# Fitting a helical minibinder to a bacterial glutaredoxin

How does a small helical protein grip a surface that is partly greasy and partly charged? Our target, a bacterial glutaredoxin family protein, posed that problem. Its site mixed a tryptophan, a cysteine and a valine with charged side chains and loop backbone available for hydrogen bonding.

The target sequence: MQQGNERVVVYGADWCGVTTGTLRHLDQIGVPYDYVDVDQDAAASQWVKDQNKGKELKPTLDIEGEVLSAPRDYMLDDALKRHGILA

The starting binder, 93 residues long: SEELLELIIEILERFFREQGIPHDDFEDLKDQLRILFDYNDGRVVYREFASQIFSFAKSKHIDVEKVLKFLGRNARSREMRRFFEAFRRFVNQ

Predicted starting complex, target first:
Amino acid sequence: MQQGNERVVVYGADWCGVTTGTLRHLDQIGVPYDYVDVDQDAAASQWVKDQNKGKELKPTLDIEGEVLSAPRDYMLDDALKRHGILA
Amino acid sequence: SEELLELIIEILERFFREQGIPHDDFEDLKDQLRILFDYNDGRVVYREFASQIFSFAKSKHIDVEKVLKFLGRNARSREMRRFFEAFRRFVNQ
């Protein structure tokens, strides 16, 4: 199942402040992403749970196959640099 | 403090259960509050917690005034009363 065309996919929920904060950070550093609302997508919800030992931790990011669960901004930036998405 | 976090969770669990919110949905909120708690080095930052609870309640189509009233009725400690007042300010902005 395709999750859009961007190198970064963010799985989260609109009510989740940590999700919103991560999206704002990505906007601020100019990194494009696809956003998947797990409250509207049962398969995505299950996938997130599968990545997090059964817990739907939000946000969960998929960066070209590397999965980060609720990363702090520093950890996210490091991963983006490893993937050549951020300079 | 851990004590305040546990009080908030306990009160909210009772409220949302009475509102008919599935246990798994409440567990999602509980997990996200613990993420915030850990991000804040073991502290309840009132505005962040209020915002998350408010947004969760709205996402479940629950009248946030009901959340506010239930918190107020159950705010028996000084810390919990301070959190209640912060939540009230957030709701009324």

Every structure and binding effect here came from computation, and none was measured. Each variant was compared with the best design up to that point, which we'll call the parent sequence.

## D41P

We begin in a binder loop, where D41 only grazed the target's R72. Proline there was predicted to be strongly unfavorable, and the variant could not be placed reliably on the target. Proline removes the charge and restricts the backbone, and either might have mattered.

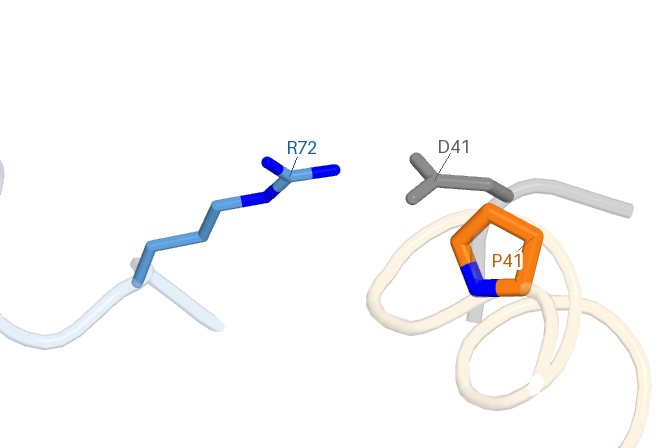
D41P beside target R72, with the old side chain gray, the new one orange and target residues blue. Here and below, any dashes link polar atoms that lie close in one sampled model; the text goes by what most predictions agree on, which may be fewer bonds.

## Q52A

On the binder's third helix, Q52 lay against target W15 and hydrogen-bonded to the backbone of G17. The takeaway for Q52A was that predicted binding deteriorated sharply. No dependable arrangement emerged, plausibly because a methyl group cannot make the amide's hydrogen bond.

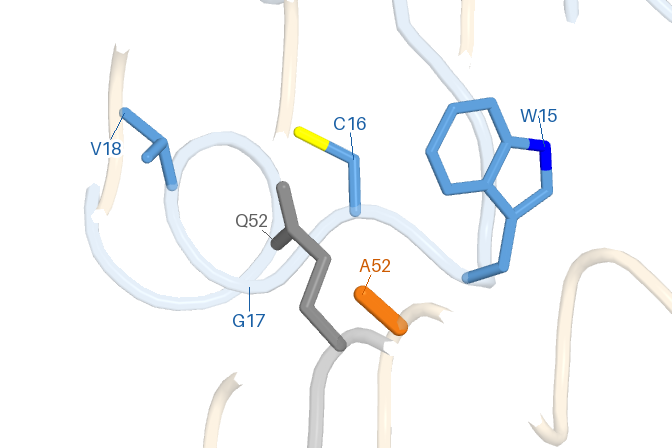
Q52A with target W15, C16, G17 and V18.

## D28W

Binder D28, on the second helix, sat near a like charge, target E56. The D28W swap severely compromised predicted affinity and left the binding geometry uncertain. Removing an apparent repulsion was evidently not enough, and the indole may have been too bulky.

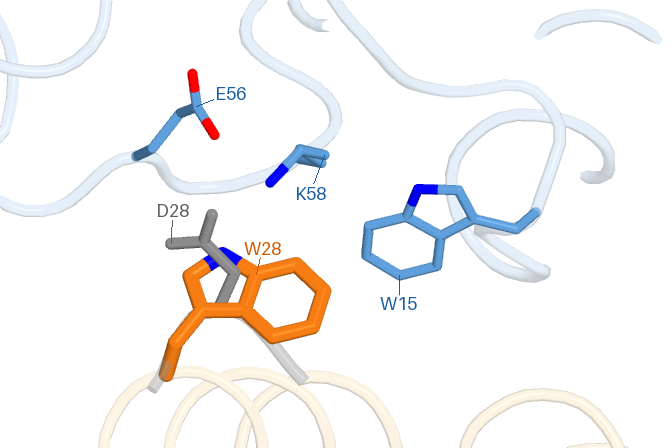
D28W with target W15, E56 and K58.

## L36Q+D38Y

Both positions were on the binder's second helix, where L36 rested on target V18 and D38 brushed R72. Predicted affinity for the pair was heavily compromised, with no trustworthy complex to inspect. A polar amide would suit valine poorly, but the tyrosine could also have been responsible.

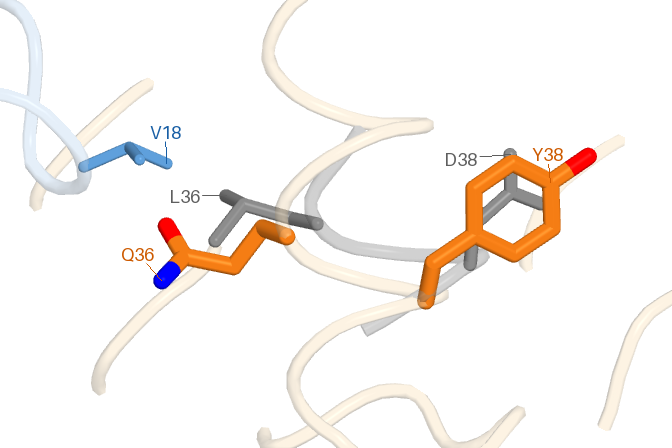
L36Q+D38Y near target V18.

## L29Y+L36G

This variant changed the same V18 partner along with binder L29, which lightly touched target W15 from the second helix. The computed verdict was major impairment, and the docking was unresolved. Glycine gives up the leucine's packing and tends to destabilize helices, although the two swaps could not be separated.

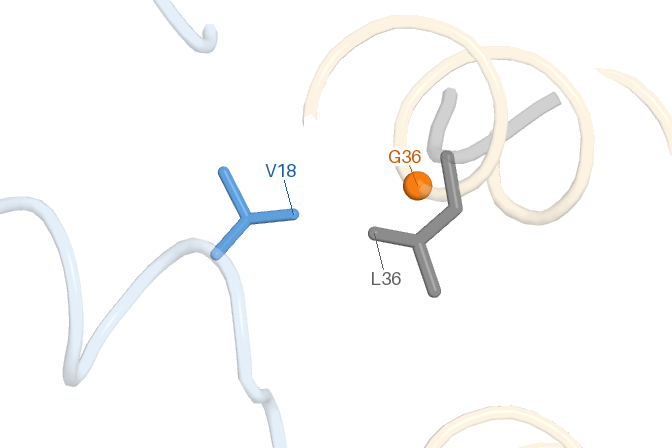
The L36G swap near target V18.

## D28H

Back at the binder aspartate near target E56, the next swap was to histidine. This was predicted to be highly unfavorable, with no well-defined complex. A smaller, more polar ring than tryptophan thus seemed no better suited to the position.

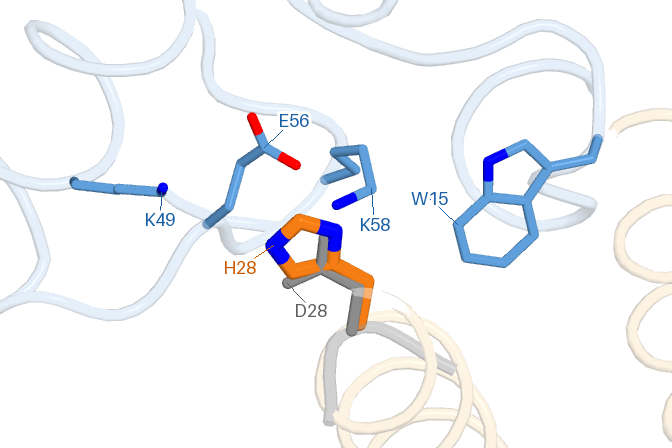
D28H, overlaid on the parent's pose, with target W15, K49, E56 and K58.

## D31V

Binder D31, also on the second helix, formed a salt bridge with target K55 and leaned on L57. With valine, the message was that modelled binding deteriorated. V31 only skimmed those two residues, while binder Q52 gained contact with C16 and a hydrogen bond to the W15 backbone. Those gains apparently did not repay the lost charge pair and packing.

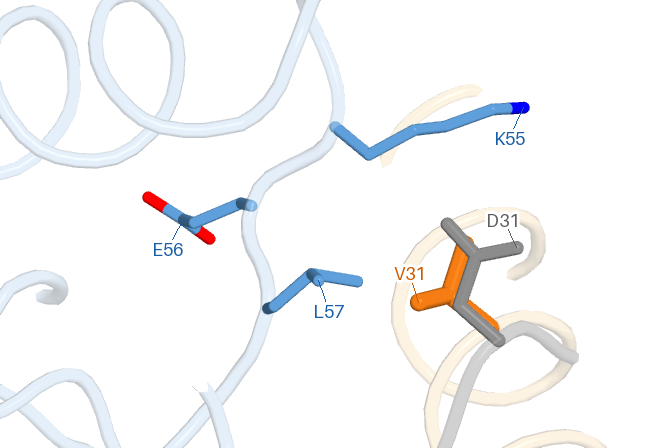
D31V with target K55, E56 and L57.

## Y39A+Q52I

Binder Y39, on the second helix, contacted target V18 and R72 and hydrogen-bonded to the backbone of A70 and P71. Q52 held W15 and G17. Swapping both greatly weakened predicted affinity, and no credible placement remained. Neither new side chain can hydrogen-bond, so two polar anchors were probably lost together.

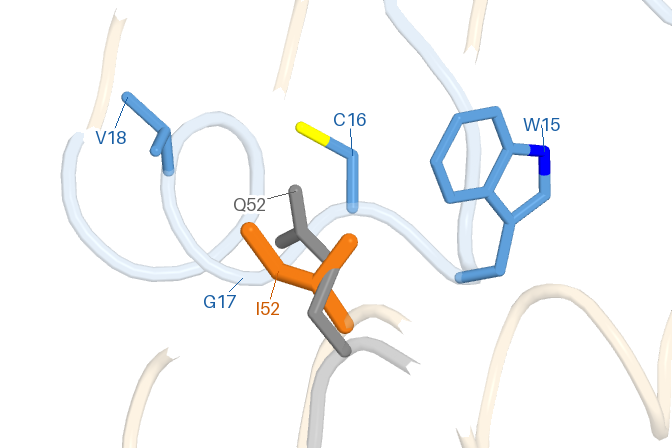
The Q52I swap with target W15, C16, G17 and V18.

## Q32E

From the second helix, binder Q32 nestled against target W15, C16 and K58 and hydrogen-bonded to the K58 backbone. Predicted affinity with glutamate was essentially unaltered. E32 kept all those contacts, and binder Q52 additionally touched C16. Matching glutamine's shape probably sufficed, but with no clear gain the parent sequence stayed.

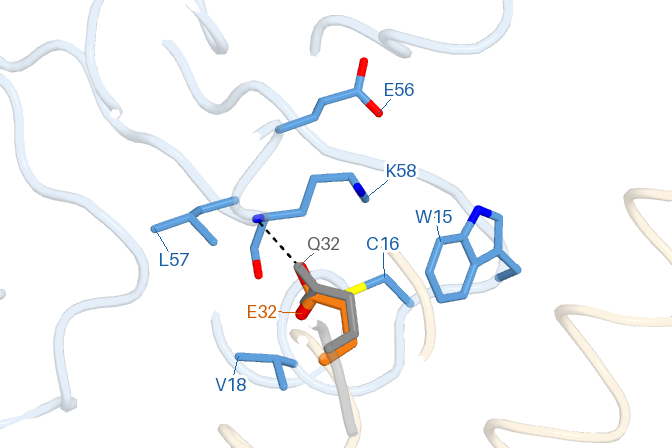
Q32E with target W15, C16, V18, E56, L57 and K58.

## Q32Y

The same glutamine, among target W15, C16 and K58, next became tyrosine. The forecast for binding was severe impairment, without a reliable structure. A spot that accepted two slender polar side chains may have had no room for a ring.

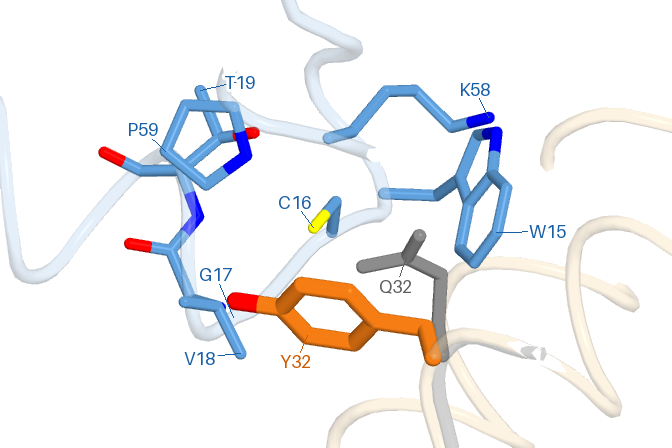
Q32Y, overlaid on the parent's pose, with target W15 through T19, K58 and P59.

## Q52R

Here arginine replaced the binder glutamine that met target W15 and G17. The swap was computed to be very unfavorable, and the binder's position became uncertain. Arginine can donate hydrogen bonds, but its length and charge probably made it a poor stand-in.

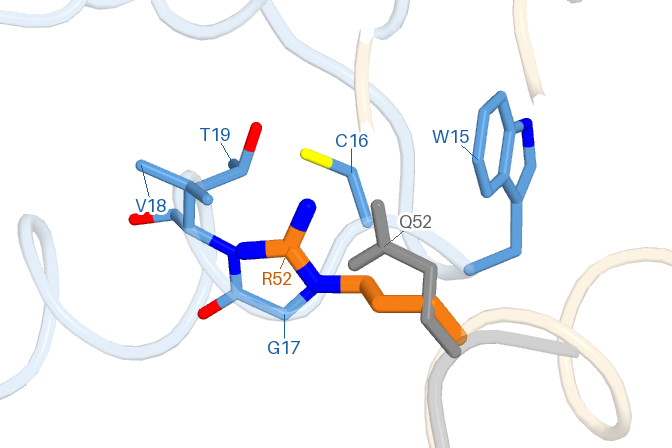
Q52R, overlaid on the parent's pose, with target W15 through T19.

## D28F+Q32I

This pair put hydrophobic residues at binder D28, near target E56, and Q32, which bonded to the K58 backbone. The upshot was a steep decline in predicted binding, with no convincing complex. Both positions had already reacted badly to rings, and isoleucine lacks a polar tip, so either swap could have contributed.

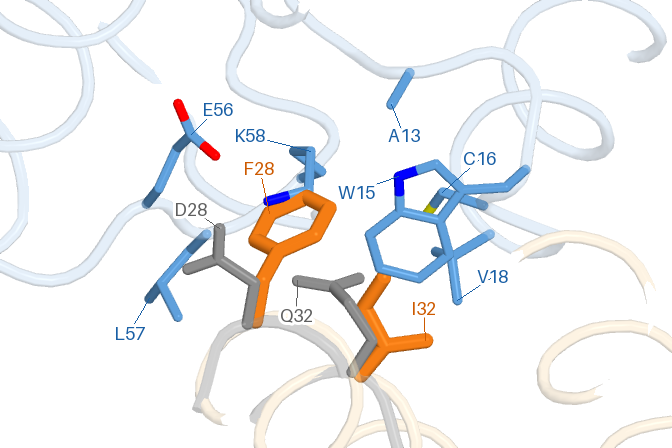
D28F+Q32I, overlaid on the parent's pose, with target A13, W15, C16, V18 and E56 through K58.

## Y39H+K60R

Binder Y39 spanned target V18, A70, P71 and R72, whereas K60, on the third helix, had no steady partner. Together these swaps greatly boosted predicted affinity, and the variant became the parent sequence.

H39 kept the A70 hydrogen bond and the R72 contact, but gave up V18 and P71. R60 lightly touched the target's W15 and D39, and binder D41 now formed a salt bridge with R72. Perhaps the smaller ring let that charge pair settle, though neither swap was tested alone.

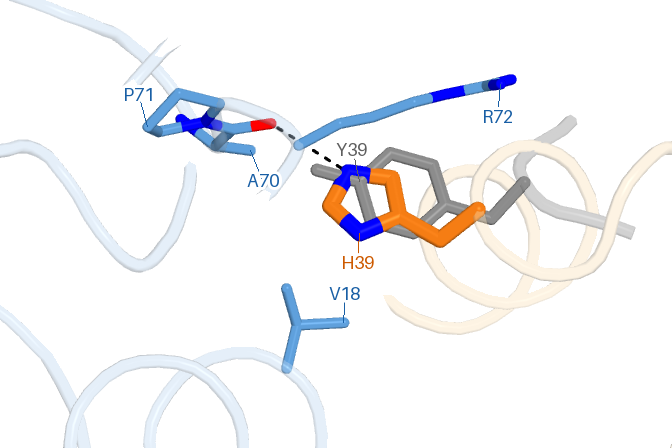
The Y39H swap with target V18, A70, P71 and R72.

## L36P+Q52K

In this new parent, the next swaps replaced binder L36, the partner of target V18, and Q52, the partner of W15 and G17. Predicted affinity was badly compromised, and no binding mode could be trusted. Proline disrupts helices, and lysine, like arginine, is a long cation in place of an amide. Either was a plausible cause.

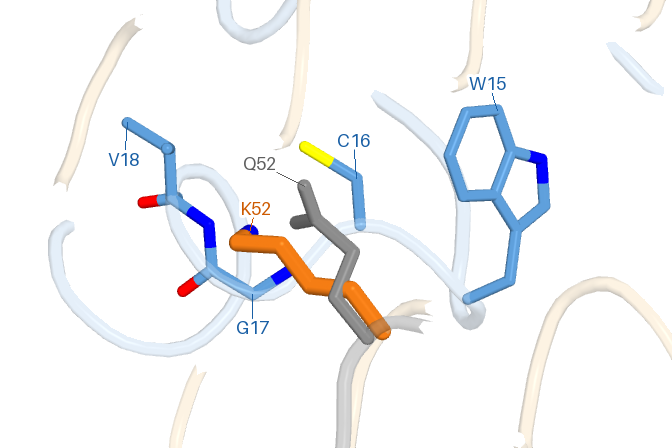
The Q52K swap, overlaid on the parent's pose, with target W15, C16, G17 and V18.

## D38W+F56L

Binder D38 had only glancing contact with target R72, while F56, on the third helix, pressed against W15. With both swaps, the predicted verdict was impairment. W38 reached R72 and M75, L56 still met W15, and binder H39 touched V18, but Q32 lost C16. The added contacts did not explain the decline, which might have reflected that loss or a poorer fit of leucine to the indole.

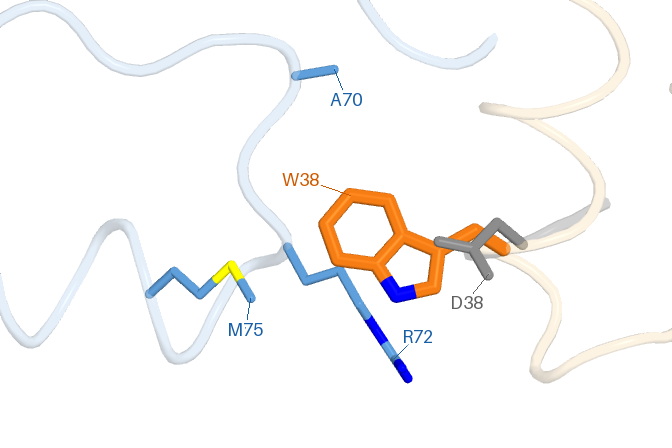
The D38W swap with target A70, R72 and M75.

## D28R

What about reversing the charge of binder D28, next to target E56? The prediction was strongly unfavorable. R28 did form a salt bridge with E56 and touched W15, but it also approached the positive K49. One repulsion may have been traded for another. More broadly, every replacement here was larger and lacked the negative charge, so size or charge could account for the whole series.

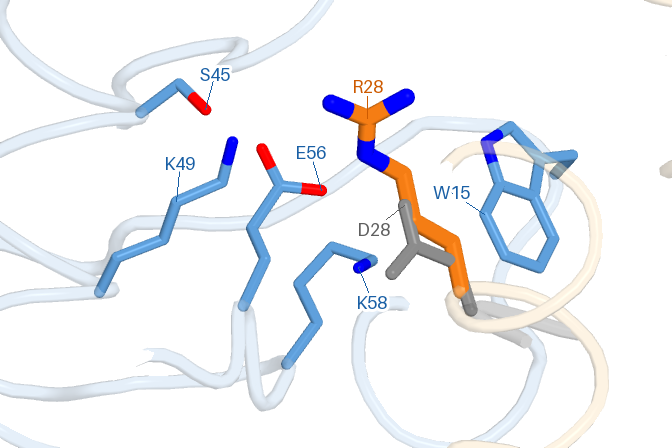
D28R with target W15, S45, K49, E56 and K58.

## L29F

Binder L29 made only faint contact with target W15. The takeaway for phenylalanine was that predicted binding improved greatly, and the swap was kept. F29 sat against W15, binder H39 regained V18, and R60 formed a salt bridge with target D39. The broader ring probably filled space beside the indole and steadied the whole interface. Tyrosine had been tried here only alongside L36G, so its own effect remained unknown.

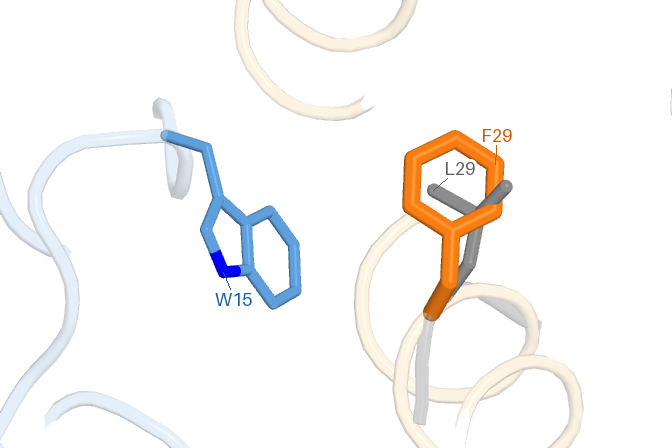
L29F beside target W15.

## What this target wants

The best design overall carried L29F+Y39H+K60R. It was predicted to bind far better than the start, through a confidently modelled interface.

Its sequence: SEELLELIIEILERFFREQGIPHDDFEDFKDQLRILFDHNDGRVVYREFASQIFSFAKSRHIDVEKVLKFLGRNARSREMRRFFEAFRRFVNQ

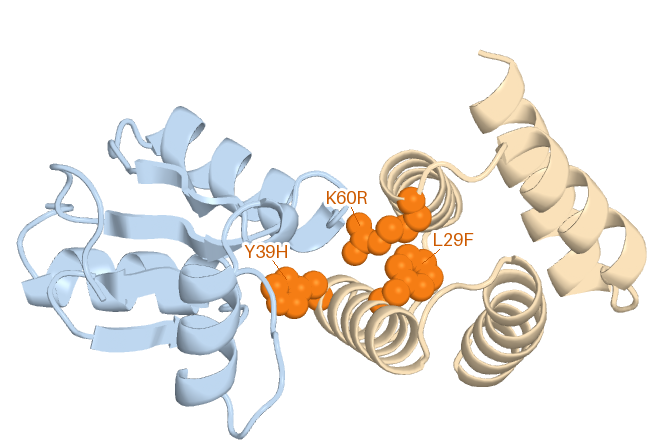
The final complex, with the target pale blue, the binder pale orange and side chains that differ from the start as orange spheres.

The predictions favored surrounding target W15, using an aromatic ring at binder position 29 alongside S55, F56 and S59. They favored glutamine or glutamate at 32 to meet the K58 backbone, and glutamine at 52 for the G17 backbone. Hydrophobic I35 and L36 covered target V18, although L36 was only ever changed in pairs.

Histidine at binder position 39 and arginine at 60 were favored as a pair. In the final model, H39 bonded to the A70 backbone, and salt bridges joined binder D41 to target R72 and binder R60 to target D39. Aspartate was also preferred to valine at 31, though its bridge to K55 was absent from that model.

The predictions argued against rings or arginine at 28, tyrosine at 32, alanine or arginine at 52, and proline at 41. Overall, they favored better packing around the tryptophan while preserving the polar side chains that reached the target's backbone.